User: The target is an HTH cro/C1-type domain-containing protein.

Target sequence: MSDLDLLTQSLARNVKRWRNDRGFTLDALAARAGVSRGMLIQIEQARTNPSIGTVVKIGDALGVSITTLLDYEQGPQVRIVPADQAVRLWSTEAGSFNRLLAGTEAPGPLEMWDWRLMPGDASPSDPHPTGTVELVHVLAGELTLTVDGVKHRIPAGASASFEADTPHTYGNEGGEPMEMVMAVSVPPVR

Starting binder: MSSKEEQIRNLLYLLRRLARVLEYDEKLAENYISAIRELMKEFSPEAAKFFEEVAEEIIRRAKR

Predicted complex (target, then binder):
């Protein structure tokens, strides 16, 4: 099944599921979304791949996000992120990087990352949302963790936890590459 | 290797994170946008175009 076919099938299932959850008939949802009943039937039967504008209208009428309407849901499951899909969100020419290894969103994001910081590199961060906490475990080298202007040196084998809703910087003031794993927990949106 | 289903779900996770990060960190949001576009190269042109439109709608809503 092609990737586009998978999206068409996911949209069909989710539109029908959320319409039923809201107690809407096809006519009621079509009217609320400003789309034809015929279009809605085609979508729920997976017979069309509608425009983004149509998906937005249906999502707004149902009170669900576009990504919720597109998600392939099978109930509780293992979600695997292969190594070649672990994205780097930051890197330097010296060879420093981070990678998002895995994450989940219930009740709020809980994510696992890895980091490499070459000597002299640093990654400053603005405060994250209130209540965000981070855990680090250093695998090699030494981490210089600055939290609210105060430096903490964390050697290989050691771990730290801190409140990441304050300004903080991951850095390497040592002479060897630093490698660590990090977990971050972001509170749910109210 | 992972199924196309798993690839789509991983991309959707990144898109949901982008929506949240846009609320508080534009620099991090730019990094998510770049990472998402790189991952889209593994999808068909039609799916990649649709996901680009999803990302654009997420960004547009954050600017409202």
């Amino acid at each position: 099944m092609s990737d586009l076919d998978l999206l068409t099938q996911s949209l069909a299932r989710n539109v029908k599921r959320w319409r039923n959850d809201r107690g809407f008939t096809l006519d009621a949802l079509a009217a609320r979304a400003g789309v034809s009943r015929g279009m809605l039937i085609q979508i729920e039967q997976a017979r069309t791949n509608p425009s983004i504008g149509t998906v937005v209208k249906i999502g707004d009428a149902l009170g669900v996000s576009i990504t919720t309407l597109l998600d392939y849901e099978q109930g509780p499951q293992v979600r695997i992120v292969p190594a070649d899909q672990a994205v780097r969100l930051w890197s330097t020419e010296a060879g420093s990087f981070n990678r998002l290894l895995a994450g989940t969103e219930a009740p709020g994001p809980l994510e696992m990352w890895d980091w490499r910081l070459m000597p002299g590199d640093a990654s400053p961060s603005d405060p994250h949302p209130t209540g965000t906490v981070e855990l680090v475990h250093v695998l090699a080298g030494e981490l210089t963790l600055t939290v609210d202007g105060v430096k903490h040196r964390i050697p290989a084998g050691a771990s730290a936890s801190f409140e990441a809703d304050t300004p903080h910087t991951y850095g390497n003031e040592g002479g060897e590459p630093m490698e660590m794993v990090m977990a971050v927990s972001v509170p749910p949106v109210r | 290797m992972s199924s196309k289903e798993e690839q789509i779900r991983n991309l959707l996770y990144l898109l949901r994170r982008l929506a949240r990060v846009l609320e508080y960190d534009e620099k991090l949001a730019e990094n998510y946008i770049s990472a998402i576009r790189e991952l889209m190269k593994e999808f068909s042109p039609e799916a990649a175009k649709f996901f680009e439109e999803v990302a654009e709608e997420i960004i547009r809503r954050a600017k409202r």

Model: All structures and outcomes here are computed predictions, not laboratory measurements.

User: What is the expected outcome of the binder replacements N10→S and L15→P?

Model: Binding is likely impaired relative to the starting design, which remains the reference. Position 10 loses hydrogen bonds to target R79 and Q85. L15 only grazes the target, but proline may distort helix 1, and neighbouring binder R16 loses its salt bridge to target D71. Either replacement could be responsible.

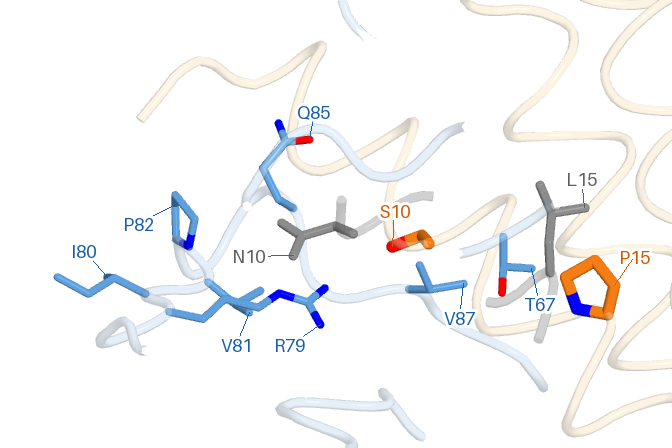
N10→S and L15→P near target T67, R79 and Q85, with old side chains gray, new ones orange and target residues blue. Only one of the repeated predictions is pictured each time, with dashes for its possible hydrogen bonds; only those that persist from model to model count as bonds in the text.

User: What consequence do S2→A, R16→K and N31→Q have?

Model: Essentially none for predicted binding, so the reference stays. Lysine keeps both salt bridges to target D71 and E105, suggesting that positive charge is what matters at 16. Binder A2 gains contact with target P82 and Q85, while position 31 loses its hydrogen bond to the backbone of target L89.

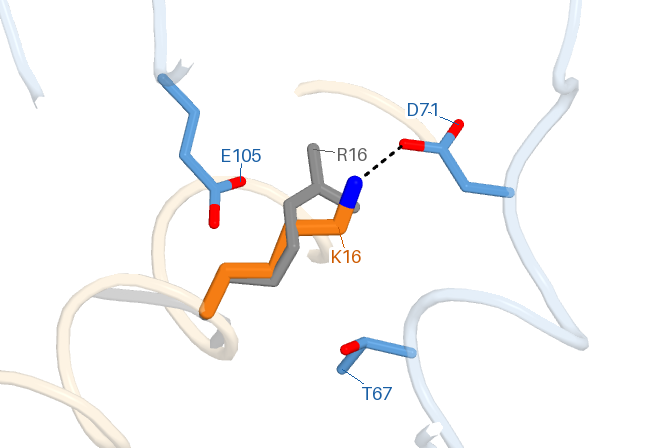
R16→K beside target T67, D71 and E105.

User: True or false: R9→D with A47→V changes binding very little.

Model: True in the prediction, and neither is kept. Reversing the charge at 9 trades a salt bridge with target D71 for one with R79, and repulsion from target R79 for repulsion from D71 and E73. These effects may cancel. In helix 3, valine adds contact with target L4.

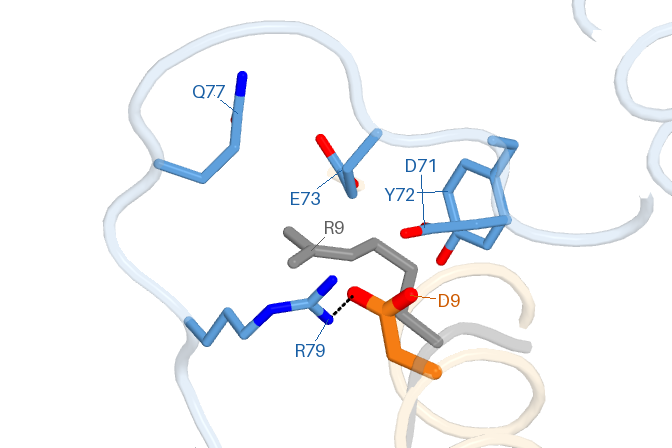
R9→D among target D71, E73 and R79.

User: What is expected from R9→M and Y13→L?

Model: Binding is likely comparable to the reference, which stands. Methionine gives up both the attraction to target D71 and the repulsion from R79. Leucine loses tyrosine's hydrogen bond to target E111 but still rests against L100 and G103, so nonpolar contact may suffice there.

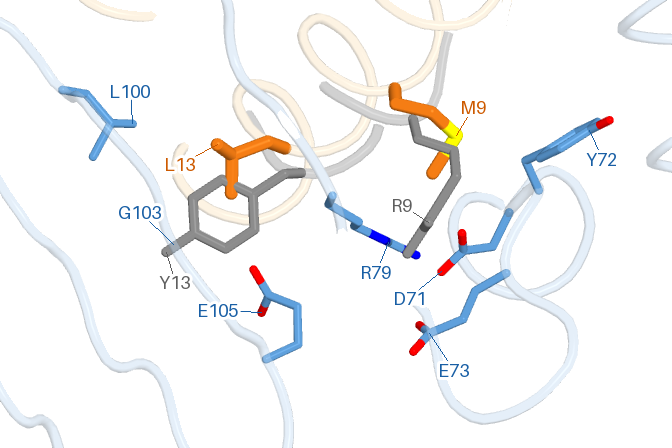
Y13→L and R9→M near target D71, R79, L100 and G103.

User: How do N10→W, L12→Y and R61→V affect binding?

Model: Predicted binding is about unchanged, and none is adopted. Tryptophan spreads over target V81, L100, L101 and A102, while tyrosine keeps target L70 and exchanges T67 and D71 for L7 and Y72. Valine removes helix 3's salt bridge to target D60, a loss the added packing may offset.

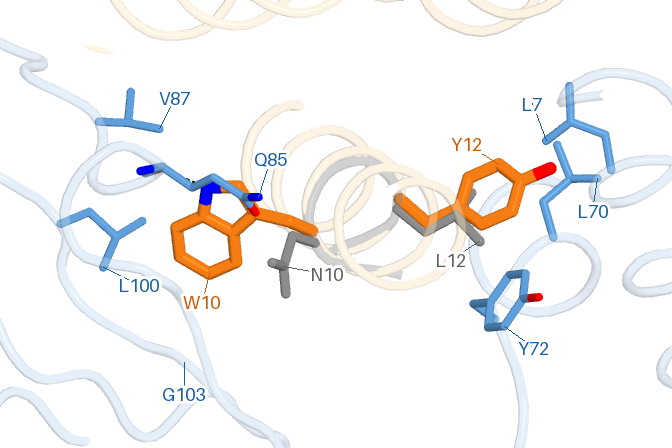
N10→W and L12→Y near target L7, L70, Y72, Q85 and L100.

User: True or false: E5→L, R16→H and N31→F make little difference.

Model: False; modelled binding deteriorates, so the reference holds. Histidine, shorter and mostly neutral, loses the salt bridges to target D71 and E105, a plausible cause. However, positions 5 and 31 also lose hydrogen bonds, to target Y72 and L89 respectively.

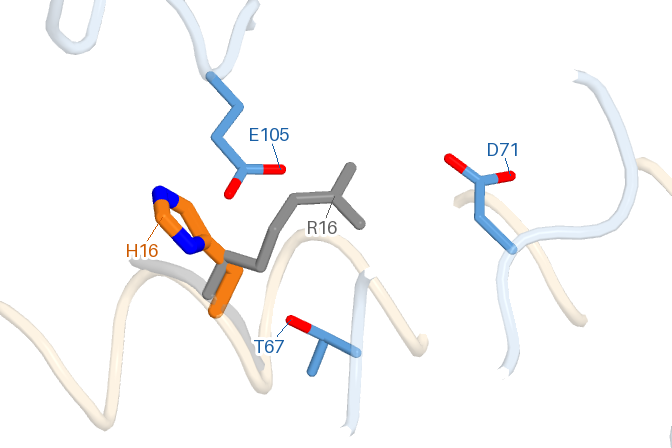
R16→H beside target T67, D71 and E105.

User: How should a variant with E5→D, I8→L and R9→E fare?

Model: Binding is likely impaired, and the variant is dropped. Aspartate preserves the hydrogen bond to target Y72, but leucine leaves target D3 and L7 for Y72. Glutamate loses the bridge to target D71 without pairing with R79 as binder D9 does, which may contribute.

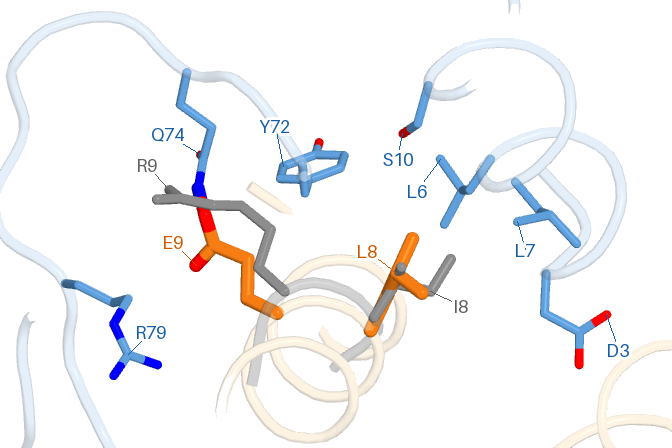
R9→E and I8→L near target D3, L7, Y72 and R79.

User: What follows from R16→F, E46→D and R61→Y?

Model: Predicted binding becomes far weaker, leaving the reference in place. The binder cannot be placed reliably, so its new contacts are unknown. Binder E46 hardly meets the target, whereas the arginines pair with target D71, E105 and D60. Uncharged rings cannot form those salt bridges, which plausibly explains the drop.

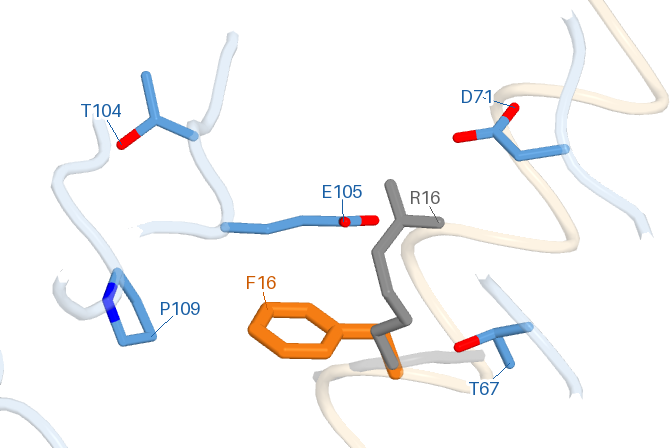
R16→F with target T67, D71 and E105.

User: True or false: K4→S with N31→S leaves binding much the same.

Model: True, as computed, so the reference is unchanged. Binder S4 still touches target D3, and binder S31 retains the hydrogen bond to the backbone of target L89. Small polar side chains appear adequate at both.

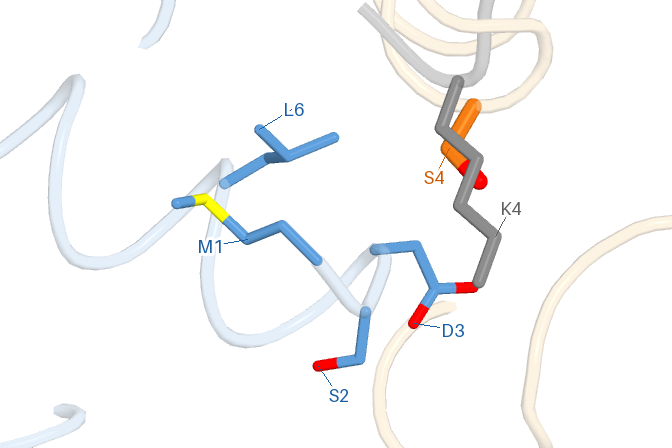
K4→S near target D3 and L6.

User: What is the outlook for Y24→L, S44→Y and V54→N?

Model: Binding is likely much impaired, with no dependable placement, and the variant is discarded. In the reference, loop residue S44 hydrogen-bonds to target D3 through both backbone and side chain, an arrangement tyrosine may be too bulky for. The other replacements could disturb nonpolar contacts with target P129 and I66.

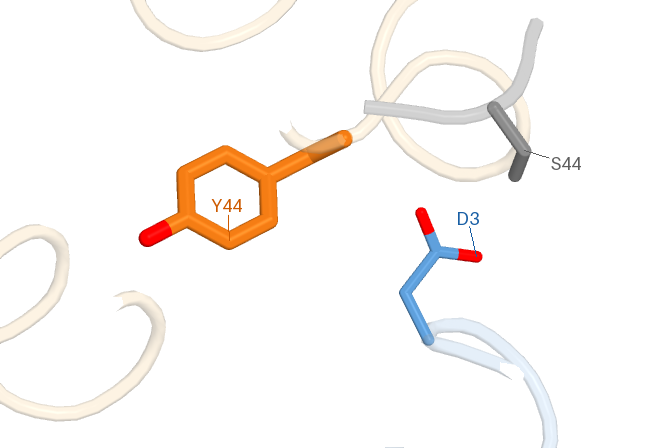
S44→Y beside target D3, with the variant laid onto the reference's pose.

User: What do I8→L and R20→V do to binding?

Model: Predicted binding barely changes, although the binder shifts, and neither is retained. Position 20 exchanges contact with target V189 and a hydrogen bond to the P187 backbone for contacts with target E105 and P109. Leucine again meets target L6 and Y72, so it appears tolerable here.

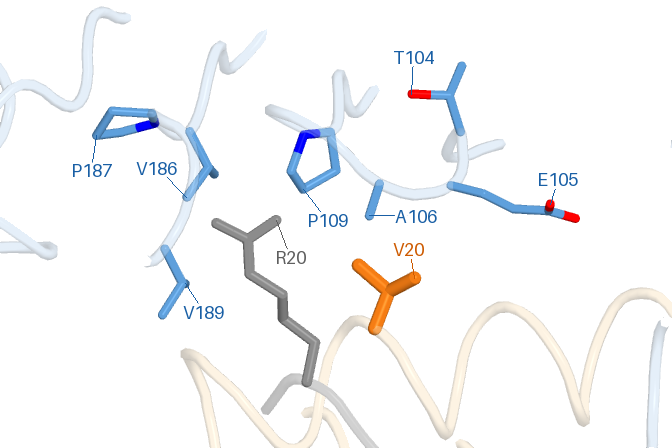
R20→V among target E105, P109, P187 and V189.

User: True or false: L39→R with F50→I has little effect.

Model: False; predicted binding improves, and this variant becomes the reference. In helix 2, L39 has no lasting target contact, but the longer arginine hydrogen-bonds to the backbone of target D84 and lies against Q85. In helix 3, position 50 moves from target I52 and L70 to L7. The new polar contact may help, but the two effects cannot be separated.

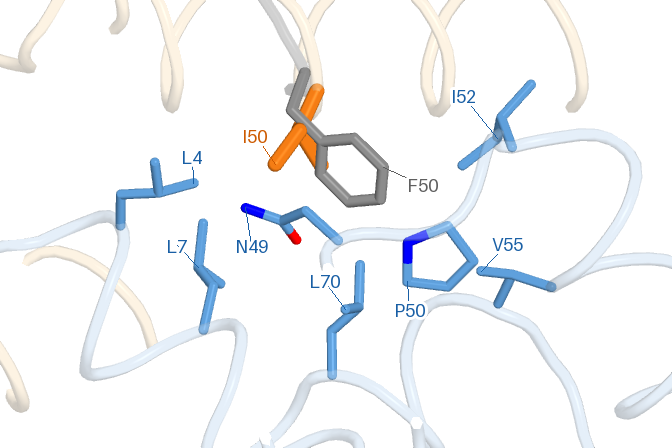
F50→I near target L7, I52 and L70.

User: What outcome is expected for L15→N, Y32→V and A47→Y?

Model: Binding is likely far poorer than for the new reference, which stays. No reliable arrangement emerges. Tyrosine may crowd target D3 where alanine and valine fit, shrinking position 32 may cost contact with target L89, and a polar residue at 15 may unsettle the binder's fold.

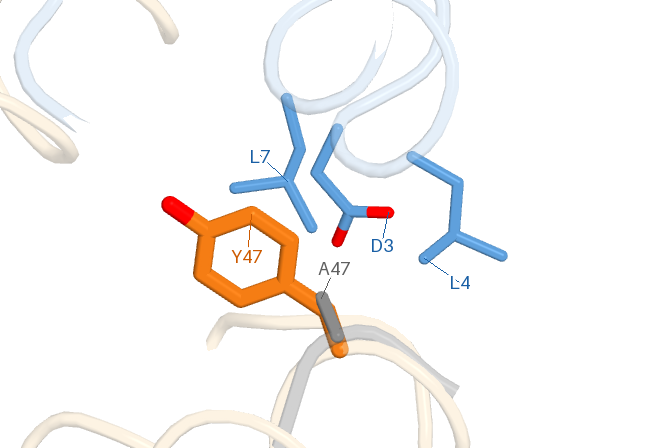
A47→Y with target D3, L4 and L7.

User: What consequence do E5→L, R9→Q and N31→R have?

Model: Predicted binding becomes stronger, and all three join the reference. Binder R31 gives up a hydrogen bond to target L89 but lies against it and forms a salt bridge with target D126, perhaps offsetting repulsion from nearby binder D25. Position 5 moves from target L6 to Y72, and position 9 switches its hydrogen bond from the backbone of target V78 to that of Y72. No single replacement can be credited.

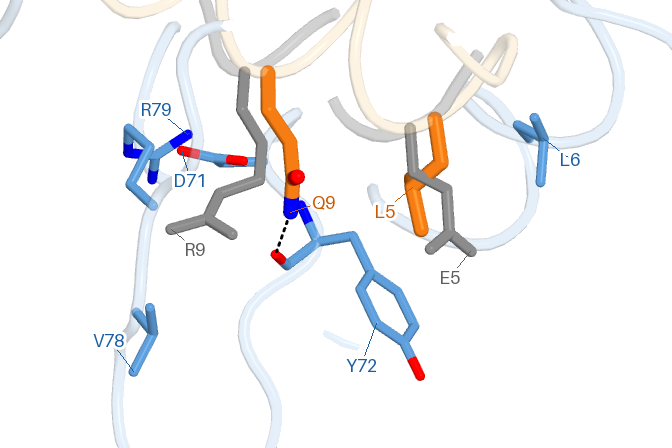
R9→Q and E5→L near target L6, Y72, V78 and R79.

User: True or false: K4→P with F51→L changes binding very little.

Model: True, as modelled, so neither is carried forward. Proline keeps the contact with target D3, and leucine the one with target L7. Proline is probably tolerated because position 4 lies at the start of helix 1, where its missing backbone hydrogen matters little.

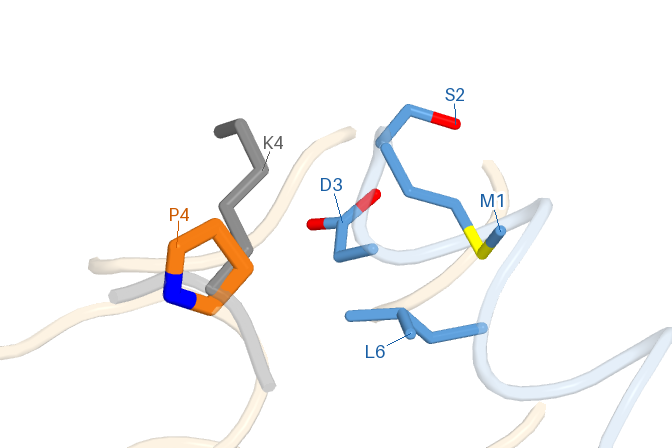
K4→P near target D3 and L6.

User: Which design is best overall, and what does this target want?

Model: The best predicted binder carries E5→L, R9→Q, N31→R, L39→R and F50→I: MSSKLEQIQNLLYLLRRLARVLEYDEKLAERYISAIRERMKEFSPEAAKIFEEVAEEIIRRAKR

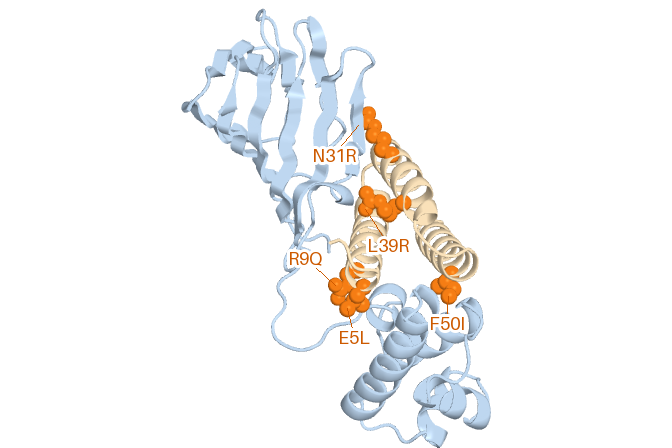
The final complex, with the target pale blue, the binder pale orange and side chains that differ from the start as orange spheres.

The predictions favor a positive side chain at binder position 16, arginine or lysine, facing target D71, alongside binder R17 paired with target E111. Helix 1 also supplies largely nonpolar contacts from positions 8, 12, 13 and 14 to target L7, L70, G103 and V87 respectively. Position 9, in mixed-charge surroundings, needs no charge, and glutamine there with leucine at 5 appears to suit target Y72.

In helix 2, they favor long positive side chains at 31 and 39, reaching target D126 and the backbone around Q85. Further along, they favor serine at 44 and a small residue at 47 beside target D3, with nonpolar residues at 51 and 54 against target L7 and I66.

They argue against losing the charge at 16, proline or asparagine at 15, and bulky rings at 44 or 47. Every variant combines replacements, so each of these preferences remains an inference.